# Reading a nanobody interface on a winged helix protein

A helix of the target, a winged helix DNA-binding domain-containing protein from Polynucleobacter, presents a greasy isoleucine between two glutamates. The starting nanobody sits over this spot.

Target sequence: MNDNALDVLEKIQAVRSWGKENLPFYESVIANDLIIFLAIEFVKGKPLTVKRLFASLPYSYTAVRQHYKRLFKDGWVEHISDDRDRRIKYIKPSERFINVIEAYVQTIKHAFTPPRVIST

Starting nanobody: QVQLVESGGGLVQAGGSLRLSCAASGSTSGIVITGWYRQAPGKQRDFLAVIFRRGTTIYADSVKGRFTISRDNAKNTAYLQMNSLKVEDTAVYYCAAMHEDRPPLSYWGQGTQVTVSS

Predicted complex (target, then binder):
């Protein structure tokens, strides 16, 4: 492993330390994938139903549902029922969720910003 | 209760530049995300760029390096600077906003046509 690879690994460690302090359920790979998927769908501007969410990740329905229920219970996401078909539940991120996603993206960007070039 | 109005679209030659504006009115202090999207004929609407409340930006890979989203909070206006335009950038361009009290990206402008000629 060369010196550039060590620097990348140390940056990954720093981002993970930030995640431990700031992301919900940091220790769970499924929760992290769920949070990232939610963030991507919200940014893309596509309506996301609970049904589509549970079908979209490479884990069992039950495992995704269990992690999602904790996010919902703890106020990270909310539901909005379709007025014409109450069986359809759309997912709305809380302001808290969006603020954490912004901070996460900013932390990653700062970790991987090239060093300032100092004149020699 | 947010209203979004796009402007700045038009005809431009390939390689040229264009700046789109998205003026917001109403309850603008509650806007958490403002974004730009486009829809070409016969295609689904594509994500281009978003800017978060504190200024963090995200770009689609297809436009990274050519397009820049920015915001002027005093004017309640977001911008999309489009450089090195290609014929495949021809589309109707929309701005959208997420307000803290509504589903994601519940407010959309009417769209502005951008046409890139060879």
């Amino acid at each position: 492993m060369n010196d550039n690879a060590l620097d990348v690994l140390e940056k990954i460690q720093a981002v993970r330390s930030w995640g431990k302090e700031n992301l919900p359920f940091y220790e769970s790979v499924i929760a992290n994938d769920l949070i990232i998927f939610l963030a991507i769908e919200f940014v893309k501007g596509k309506p996301l139903t609970v049904k589509r969410l549970f079908a979209s990740l490479p884990y069992s329905y039950t495992a995704v549902r269990q992690h999602y229920k904790r996010l919902f219970k703890d106020g990270w996401v909310e539901h909005i029922s379709d007025d014409r078909d109450r069986r359809i539940k759309y997912i709305k991120p809380s302001e808290r969720f969006i603020n954490v996603i912004e901070a996460y993206v900013q932390t990653i960007k700062h970790a991987f910003t090239p060093p300032r070039v100092i004149s020699t | 209760q947010v209203q979004l109005v796009e402007s700045g679209g038009g005809l431009v030659q390939a390689g040229g530049s264009l700046r789109l504006s998205c003026a917001a009115s109403g309850s603008t202090s509650g806007i958490v995300i403002t974004g730009w999207y486009r829809q070409a004929p016969g295609k689904q609407r594509d994500f281009l760029a978003v800017i978060f409340r504190r200024g963090t930006t995200i770009y689609a890979d297809s436009v990274k390096g050519r397009f820049t989203i920015s915001r002027d909070n005093a004017k309640n206006t977001a911008y999309l600077q489009m450089n090195s335009l290609k014929v495949e950038d021809t589309a109707v361009y929309y701005c959208a906003a997420m307000h803290e009290d509504r589903p994601p990206l519940s407010y959309w402008g009417q769209g502005t046509q951008v046409t890139v000629s060879s």

Residues are numbered sequentially along each chain, not by an antibody scheme. All structures and binding effects here are computed rather than measured, and may be mistaken. Each mutant is built on and compared with the current lead, initially the starting nanobody.

## 1. Positions 52 and 105

Tyrosine in place of Phe52 (CDR2) and arginine in place of Leu105 (CDR3) give a large predicted loss. Phe52 rests on the target's Ile98, Ile101 and Glu102, and Leu105 on its Gly45. The mutant has no reliable pose, so neither the hydroxyl nor the charge can be singled out.

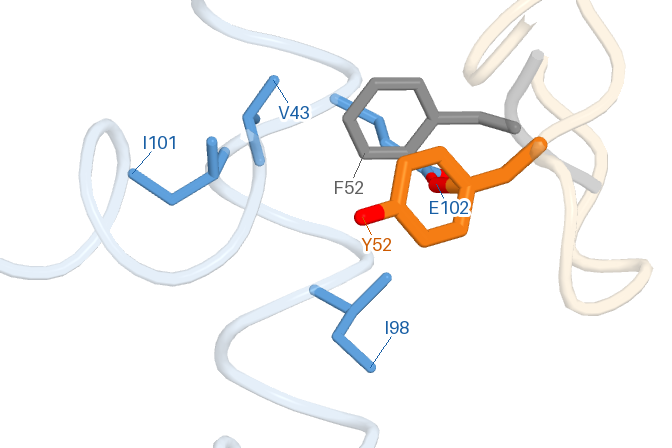
Tyrosine in place of Phe52 near target Ile98, Ile101 and Glu102, with the old side chain gray, the new orange and target residues blue. Each close-up shows one of several predicted models, with close polar atoms joined by dashes; the discussion ignores those that don't recur across predictions.

## 2. Positions 32 and 102

With leucine in place of Val32 (CDR1) and glycine in place of Arg102 (CDR3), computed binding goes up. Valine meets the target's Ile98, while the longer leucine also reaches Glu95. Arginine only grazes the target's Lys92, and glycine grazes that lysine and Ile80. Added packing or less positive charge near the lysine could explain the gain. Both replacements enter the current lead.

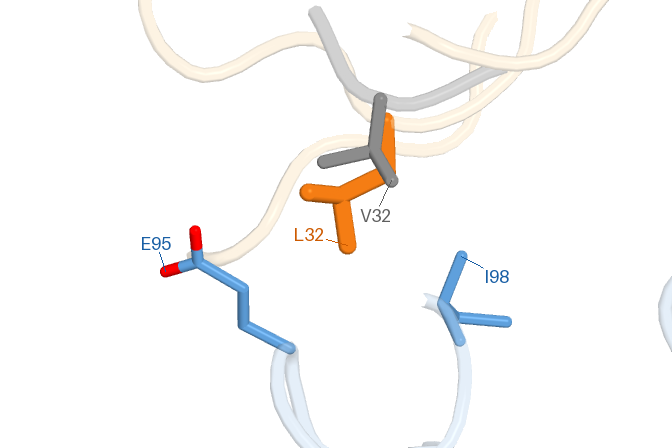
Leucine in place of Val32, with target Glu95 and Ile98.

## 3. Positions 33 and 102

Aspartate in place of Ile33 (CDR1), with proline in place of Gly102, is predicted to bind far more weakly. No dependable pose emerges. Ile33 lies against the target's Ile98, where a charge would plausibly be costly, but proline may also distort CDR3.

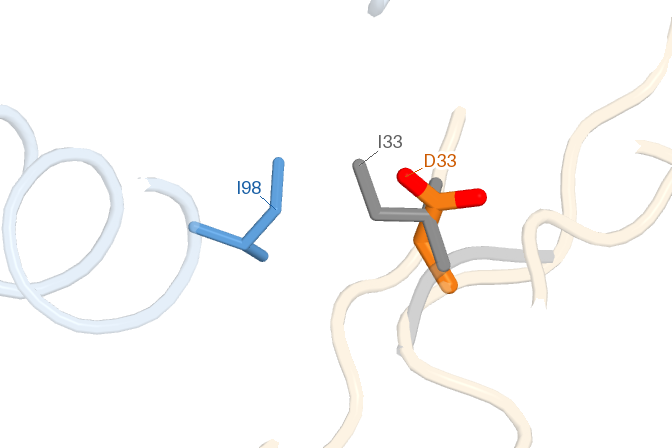
Aspartate in place of Ile33 near target Ile98, laid onto the earlier pose.

## 4. Positions 32 and 52

The mutant with tyrosine in place of Leu32 and isoleucine in place of Phe52 underperforms in silico. Tyrosine keeps leucine's partners, but isoleucine holds only the target's Glu102, giving up Ile98 and Ile101. The binder's Ile33 and Met98 also leave Ile98, and its Tyr37 leaves Lys44, suggesting looser hydrophobic packing.

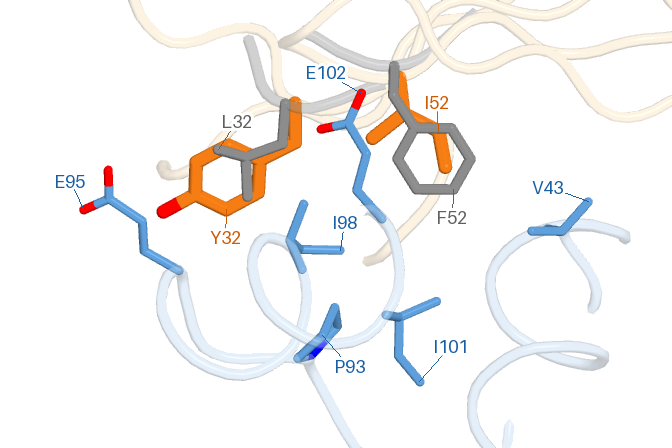
Tyrosine in place of Leu32 and isoleucine in place of Phe52, around target Glu95, Ile98, Ile101 and Glu102.

## 5. Positions 54 and 98

Computed binding falls steeply with serine in place of Arg54 (CDR2) and valine in place of Met98 (CDR3). Serine hydrogen-bonds to the target's Glu102, but the backbone bonds from binder positions 54 to 56 to that glutamate vanish. Valine trades the target's Pro93 and Ile98 for Phe42, and Phe52 leaves Ile101. A new backbone bond from Gly102 to the target's Lys92 apparently cannot compensate.

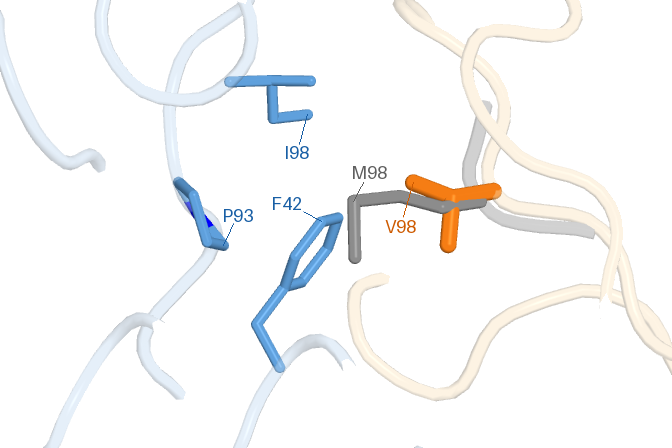
Valine in place of Met98, with target Phe42, Pro93 and Ile98.

## 6. Positions 32 and 54

Glycine in place of Leu32 and phenylalanine in place of Arg54 are together predicted to be harmless. Glycine scarcely reaches the target's Ile98, while phenylalanine preserves arginine's packing and backbone bond with Glu102. Position 54 therefore seems not to need a charge. CDR3 contacts shift too, perhaps offsetting the missing leucine. The current lead stands.

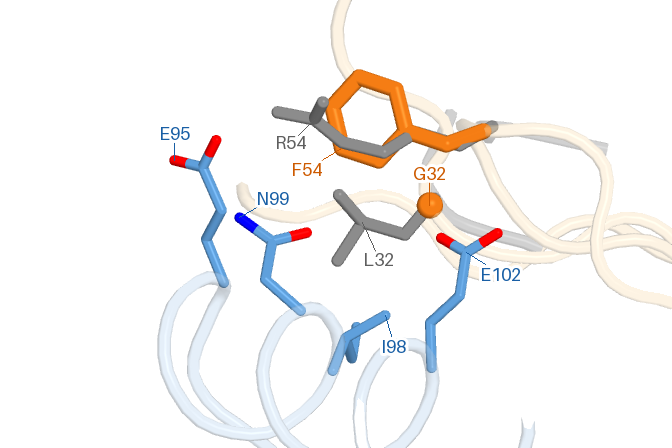
Glycine in place of Leu32 and phenylalanine in place of Arg54, near target Glu95, Ile98 and Glu102.

## 7. Positions 32 and 53

A predicted loss follows from asparagine in place of Leu32 and histidine in place of Arg53 (CDR2). Asparagine keeps the target's Ile98 but not Glu95. Histidine, shorter and mostly uncharged, loses arginine's salt bridge to Glu95 and merely brushes Glu102. Since position 32 has tolerated glycine, the missing bridge is the likelier cause.

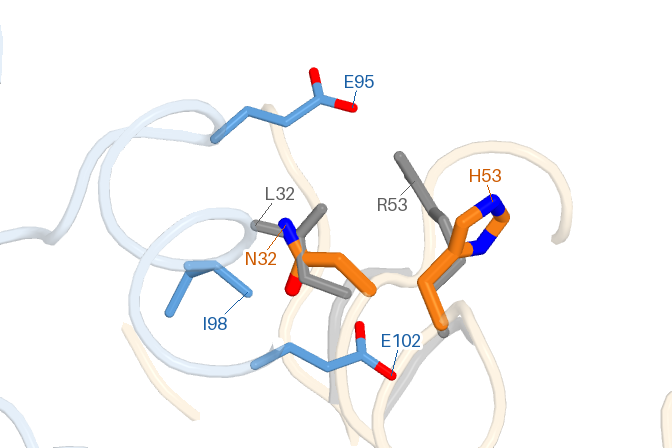
Asparagine in place of Leu32 and histidine in place of Arg53, near target Glu95, Ile98 and Glu102.

## 8. Positions 32 and 105

Computed binding holds level with glutamate in place of Leu32 and aspartate in place of Leu105. Glutamate retains leucine's partners, and aspartate moves from the target's Gly45 to Pro47. Arg54 gains a salt bridge to the target's Glu102, and His99 a backbone bond to its Lys92, possibly balancing the acid placed beside Glu95. Neither replacement is kept.

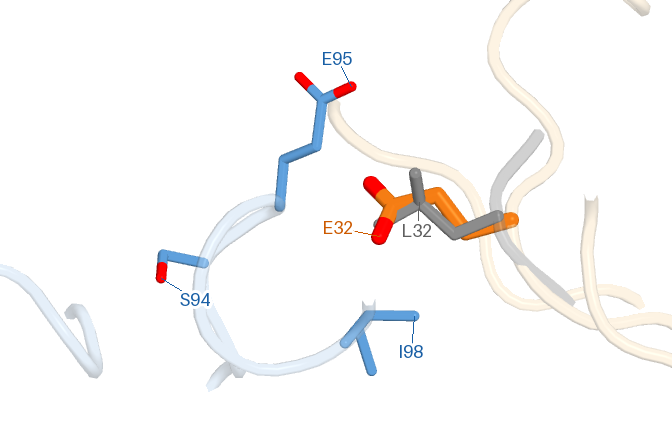
Glutamate in place of Leu32, with target Glu95 and Ile98.

## 9. Positions 33 and 105

Leucine in place of Ile33 and alanine in place of Leu105 bring a predicted gain. Leu33 still covers the target's Ile98, and alanine meets Pro47 instead of Gly45. The binder's Pro104 leaves Phe42 and Lys92 for the target's strand residues Ile80 and Tyr90. A smaller side chain may let CDR3 settle, though similar shifts in mutants 6 and 8 bring no net benefit. Both replacements join the current lead.

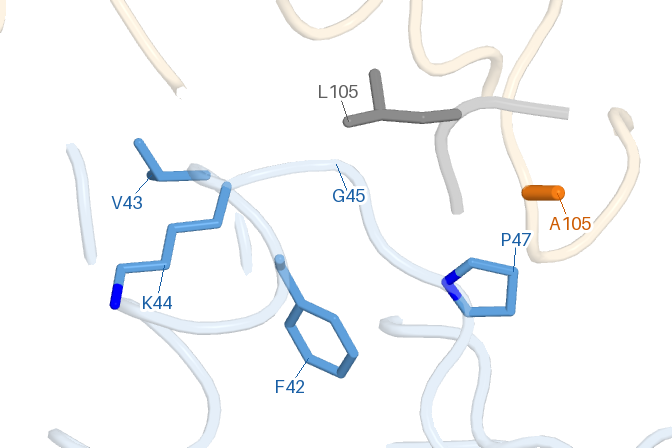
Alanine in place of Leu105, with target Gly45 and Pro47.

## 10. Positions 98 and 100

Histidine in place of Met98, plus lysine in place of Glu100 (CDR3), leaves predicted binding essentially unchanged. Histidine keeps methionine's contacts with the target's Phe42 and Ile98, swapping Pro93 for Lys92. Lysine preserves the backbone bond to Lys92 and removes a like charge near Glu95. Leu33 slips from Ile98 to Phe42, so benefits and costs may cancel. The pair is set aside.

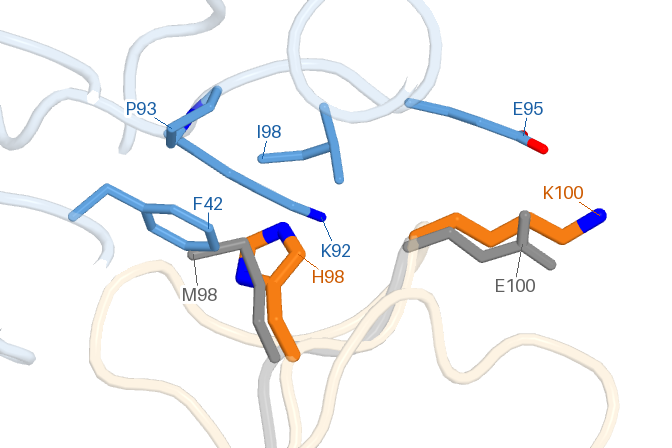
Histidine in place of Met98 and lysine in place of Glu100, near target Phe42, Lys92, Glu95 and Ile98.

## 11. Positions 58 and 98

Leucine in place of Ile58 (CDR2) and glutamine in place of Met98 are jointly predicted to be harmful. Position 58 loses the target's Val105 and only skims Val43. Polar glutamine abandons the target's Ile98, hardly touching Phe42 and Pro93. Either loss of nonpolar packing could be responsible.

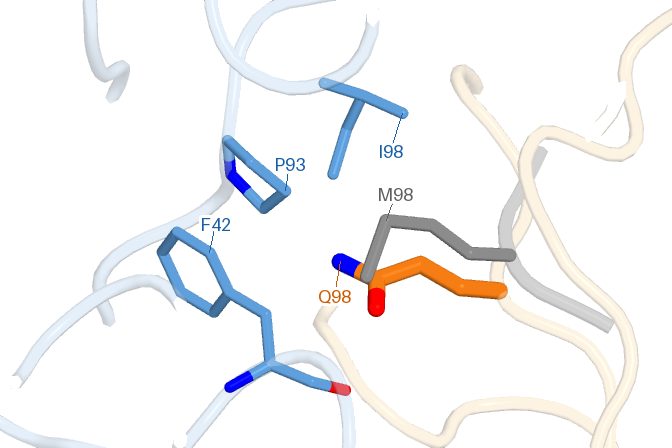
Glutamine in place of Met98, with target Phe42, Pro93 and Ile98.

## 12. Positions 32 and 33

With lysine in place of Leu32 and methionine in place of Leu33, the nanobody underperforms badly in silico. Both leucines lie on the target's Ile98, and longer, flexible chains may fit there poorly. Without a trustworthy pose, contacts cannot settle this.

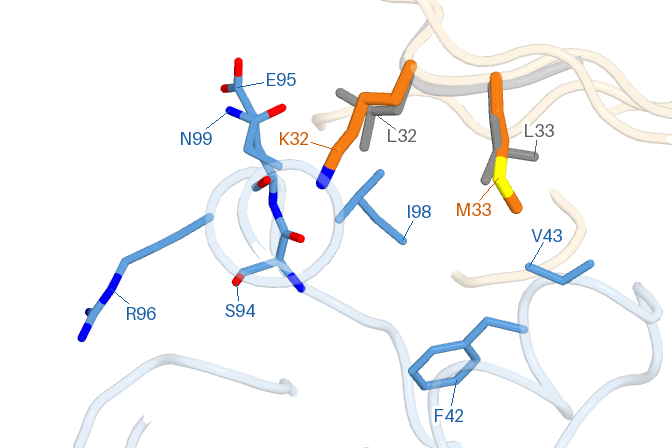
Lysine in place of Leu32 and methionine in place of Leu33 near target Glu95 and Ile98, laid onto the earlier pose.

## 13. Positions 32 and 100

Computed binding goes down with arginine in place of Leu32 and aspartate in place of Glu100. Arginine forms a salt bridge with the target's Glu95 but gives up Ile98. Aspartate keeps the backbone bond to Lys92, while Pro104 shifts from the target's Ile80 and Tyr90 to Phe42 and Pro93. A new salt bridge evidently need not repay rearranged packing.

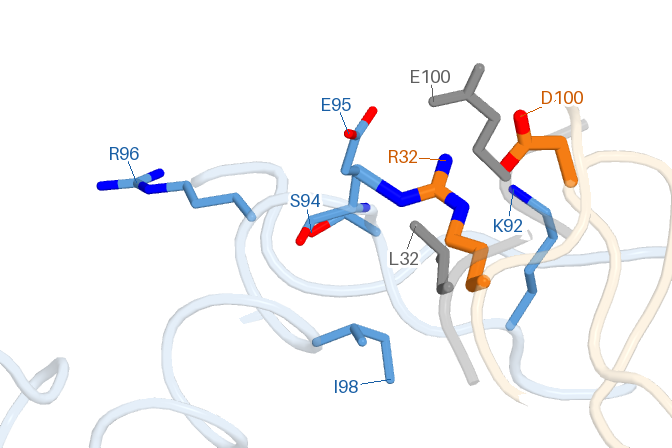
Arginine in place of Leu32 and aspartate in place of Glu100, near target Lys92, Glu95 and Ile98.

## 14. Positions 32 and 52

Isoleucine in place of Leu32 and tryptophan in place of Phe52 produce a large predicted loss. Isoleucine keeps the target's Ile98 but loses Glu95. Tryptophan retains phenylalanine's partners and adds Val43, yet Leu33 leaves Ile98 and Pro104 leaves Ile80 and Tyr90. The bulkier ring may be displacing its neighbors.

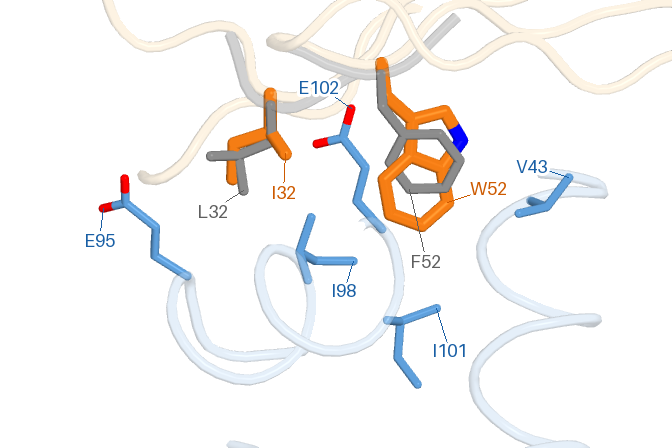
Isoleucine in place of Leu32 and tryptophan in place of Phe52, near target Val43, Glu95, Ile98 and Ile101.

## 15. Positions 32 and 33

A mutant carrying aspartate in place of Leu32 and glutamate in place of Leu33 is predicted to bind much more weakly. Its pose is too uncertain to read. Acids replace the leucines covering the target's Ile98, near negative Glu95. Position 32 accepts an acid in mutant 8, so suspicion falls more on position 33.

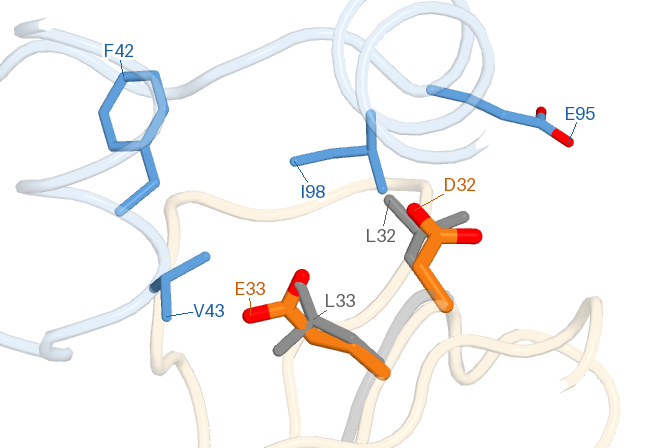
Aspartate in place of Leu32 and glutamate in place of Leu33 near target Glu95 and Ile98, laid onto the earlier pose.

## 16. Positions 52 and 100

Leucine in place of Phe52, alongside aspartate in place of Glu100, is predicted to be harmful. Like isoleucine earlier, leucine keeps only the target's Glu102, and Leu33 loses Ile98. Aspartate retains its backbone bond to Lys92, but Pro104 leaves Ile80 and Tyr90, as in mutant 13. Both replacements may contribute.

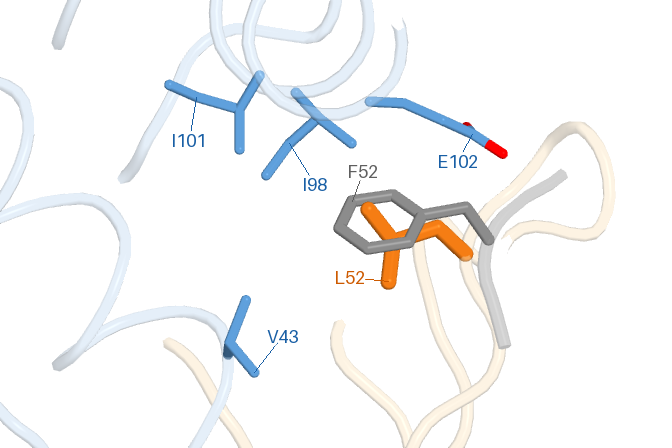
Leucine in place of Phe52, with target Ile98, Ile101 and Glu102.

## 17. Positions 52 and 105

Computed binding drops sharply with histidine in place of Phe52 and leucine in place of Ala105. No credible pose is found. Earlier leads accommodate Leu105, so the likelier problem is a polar ring facing the target's Ile98 and Ile101.

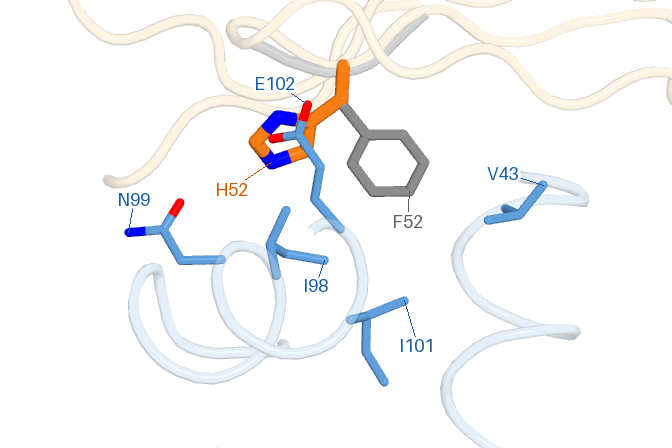
Histidine in place of Phe52 near target Ile98, Ile101 and Glu102, laid onto the earlier pose.

## What this target wants

The best design is mutant 9, carrying Leu32, Leu33, Gly102 and Ala105. It has a confidently modelled interface and is predicted to bind far more tightly than the start.

Final nanobody: QVQLVESGGGLVQAGGSLRLSCAASGSTSGILLTGWYRQAPGKQRDFLAVIFRRGTTIYADSVKGRFTISRDNAKNTAYLQMNSLKVEDTAVYYCAAMHEDGPPASYWGQGTQVTVSS

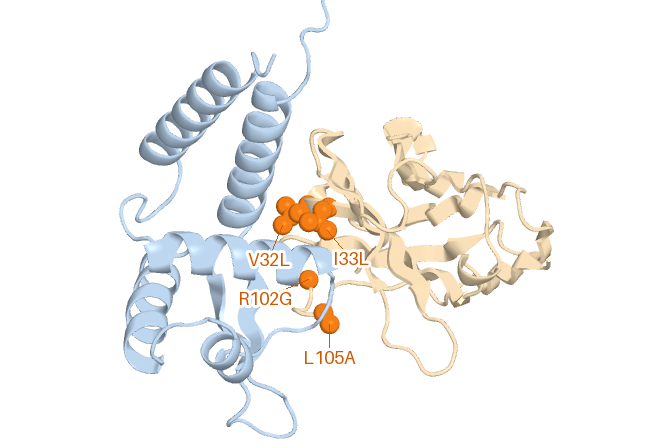
The final complex, target pale blue and binder pale orange, with side chains that differ from the start as orange spheres.

The predictions favor nonpolar cover for the target's Ile98 from binder Leu32, Leu33, Phe52 and Met98. Phe52 looks least negotiable: every mutant altering it fares worse, though always with another replacement present. Position 32 is more forgiving, and position 98 can accept histidine.

Around this core, they favor keeping Arg53 paired with the target's Glu95, the backbone of positions 54 to 56 bonded to its Glu102, and Ile58 on its Val105. Framework Tyr37 and Phe47, never varied, rest against the target's Val43 and Lys44. In CDR3, small residues at 102 and 105 accompany the predicted gains, with Pro104 ending on the target's Ile80 and Tyr90.

The predictions argue against acids at binder position 33, polar or resized side chains at 52, and trading packing on the target's Ile98 for an extra salt bridge.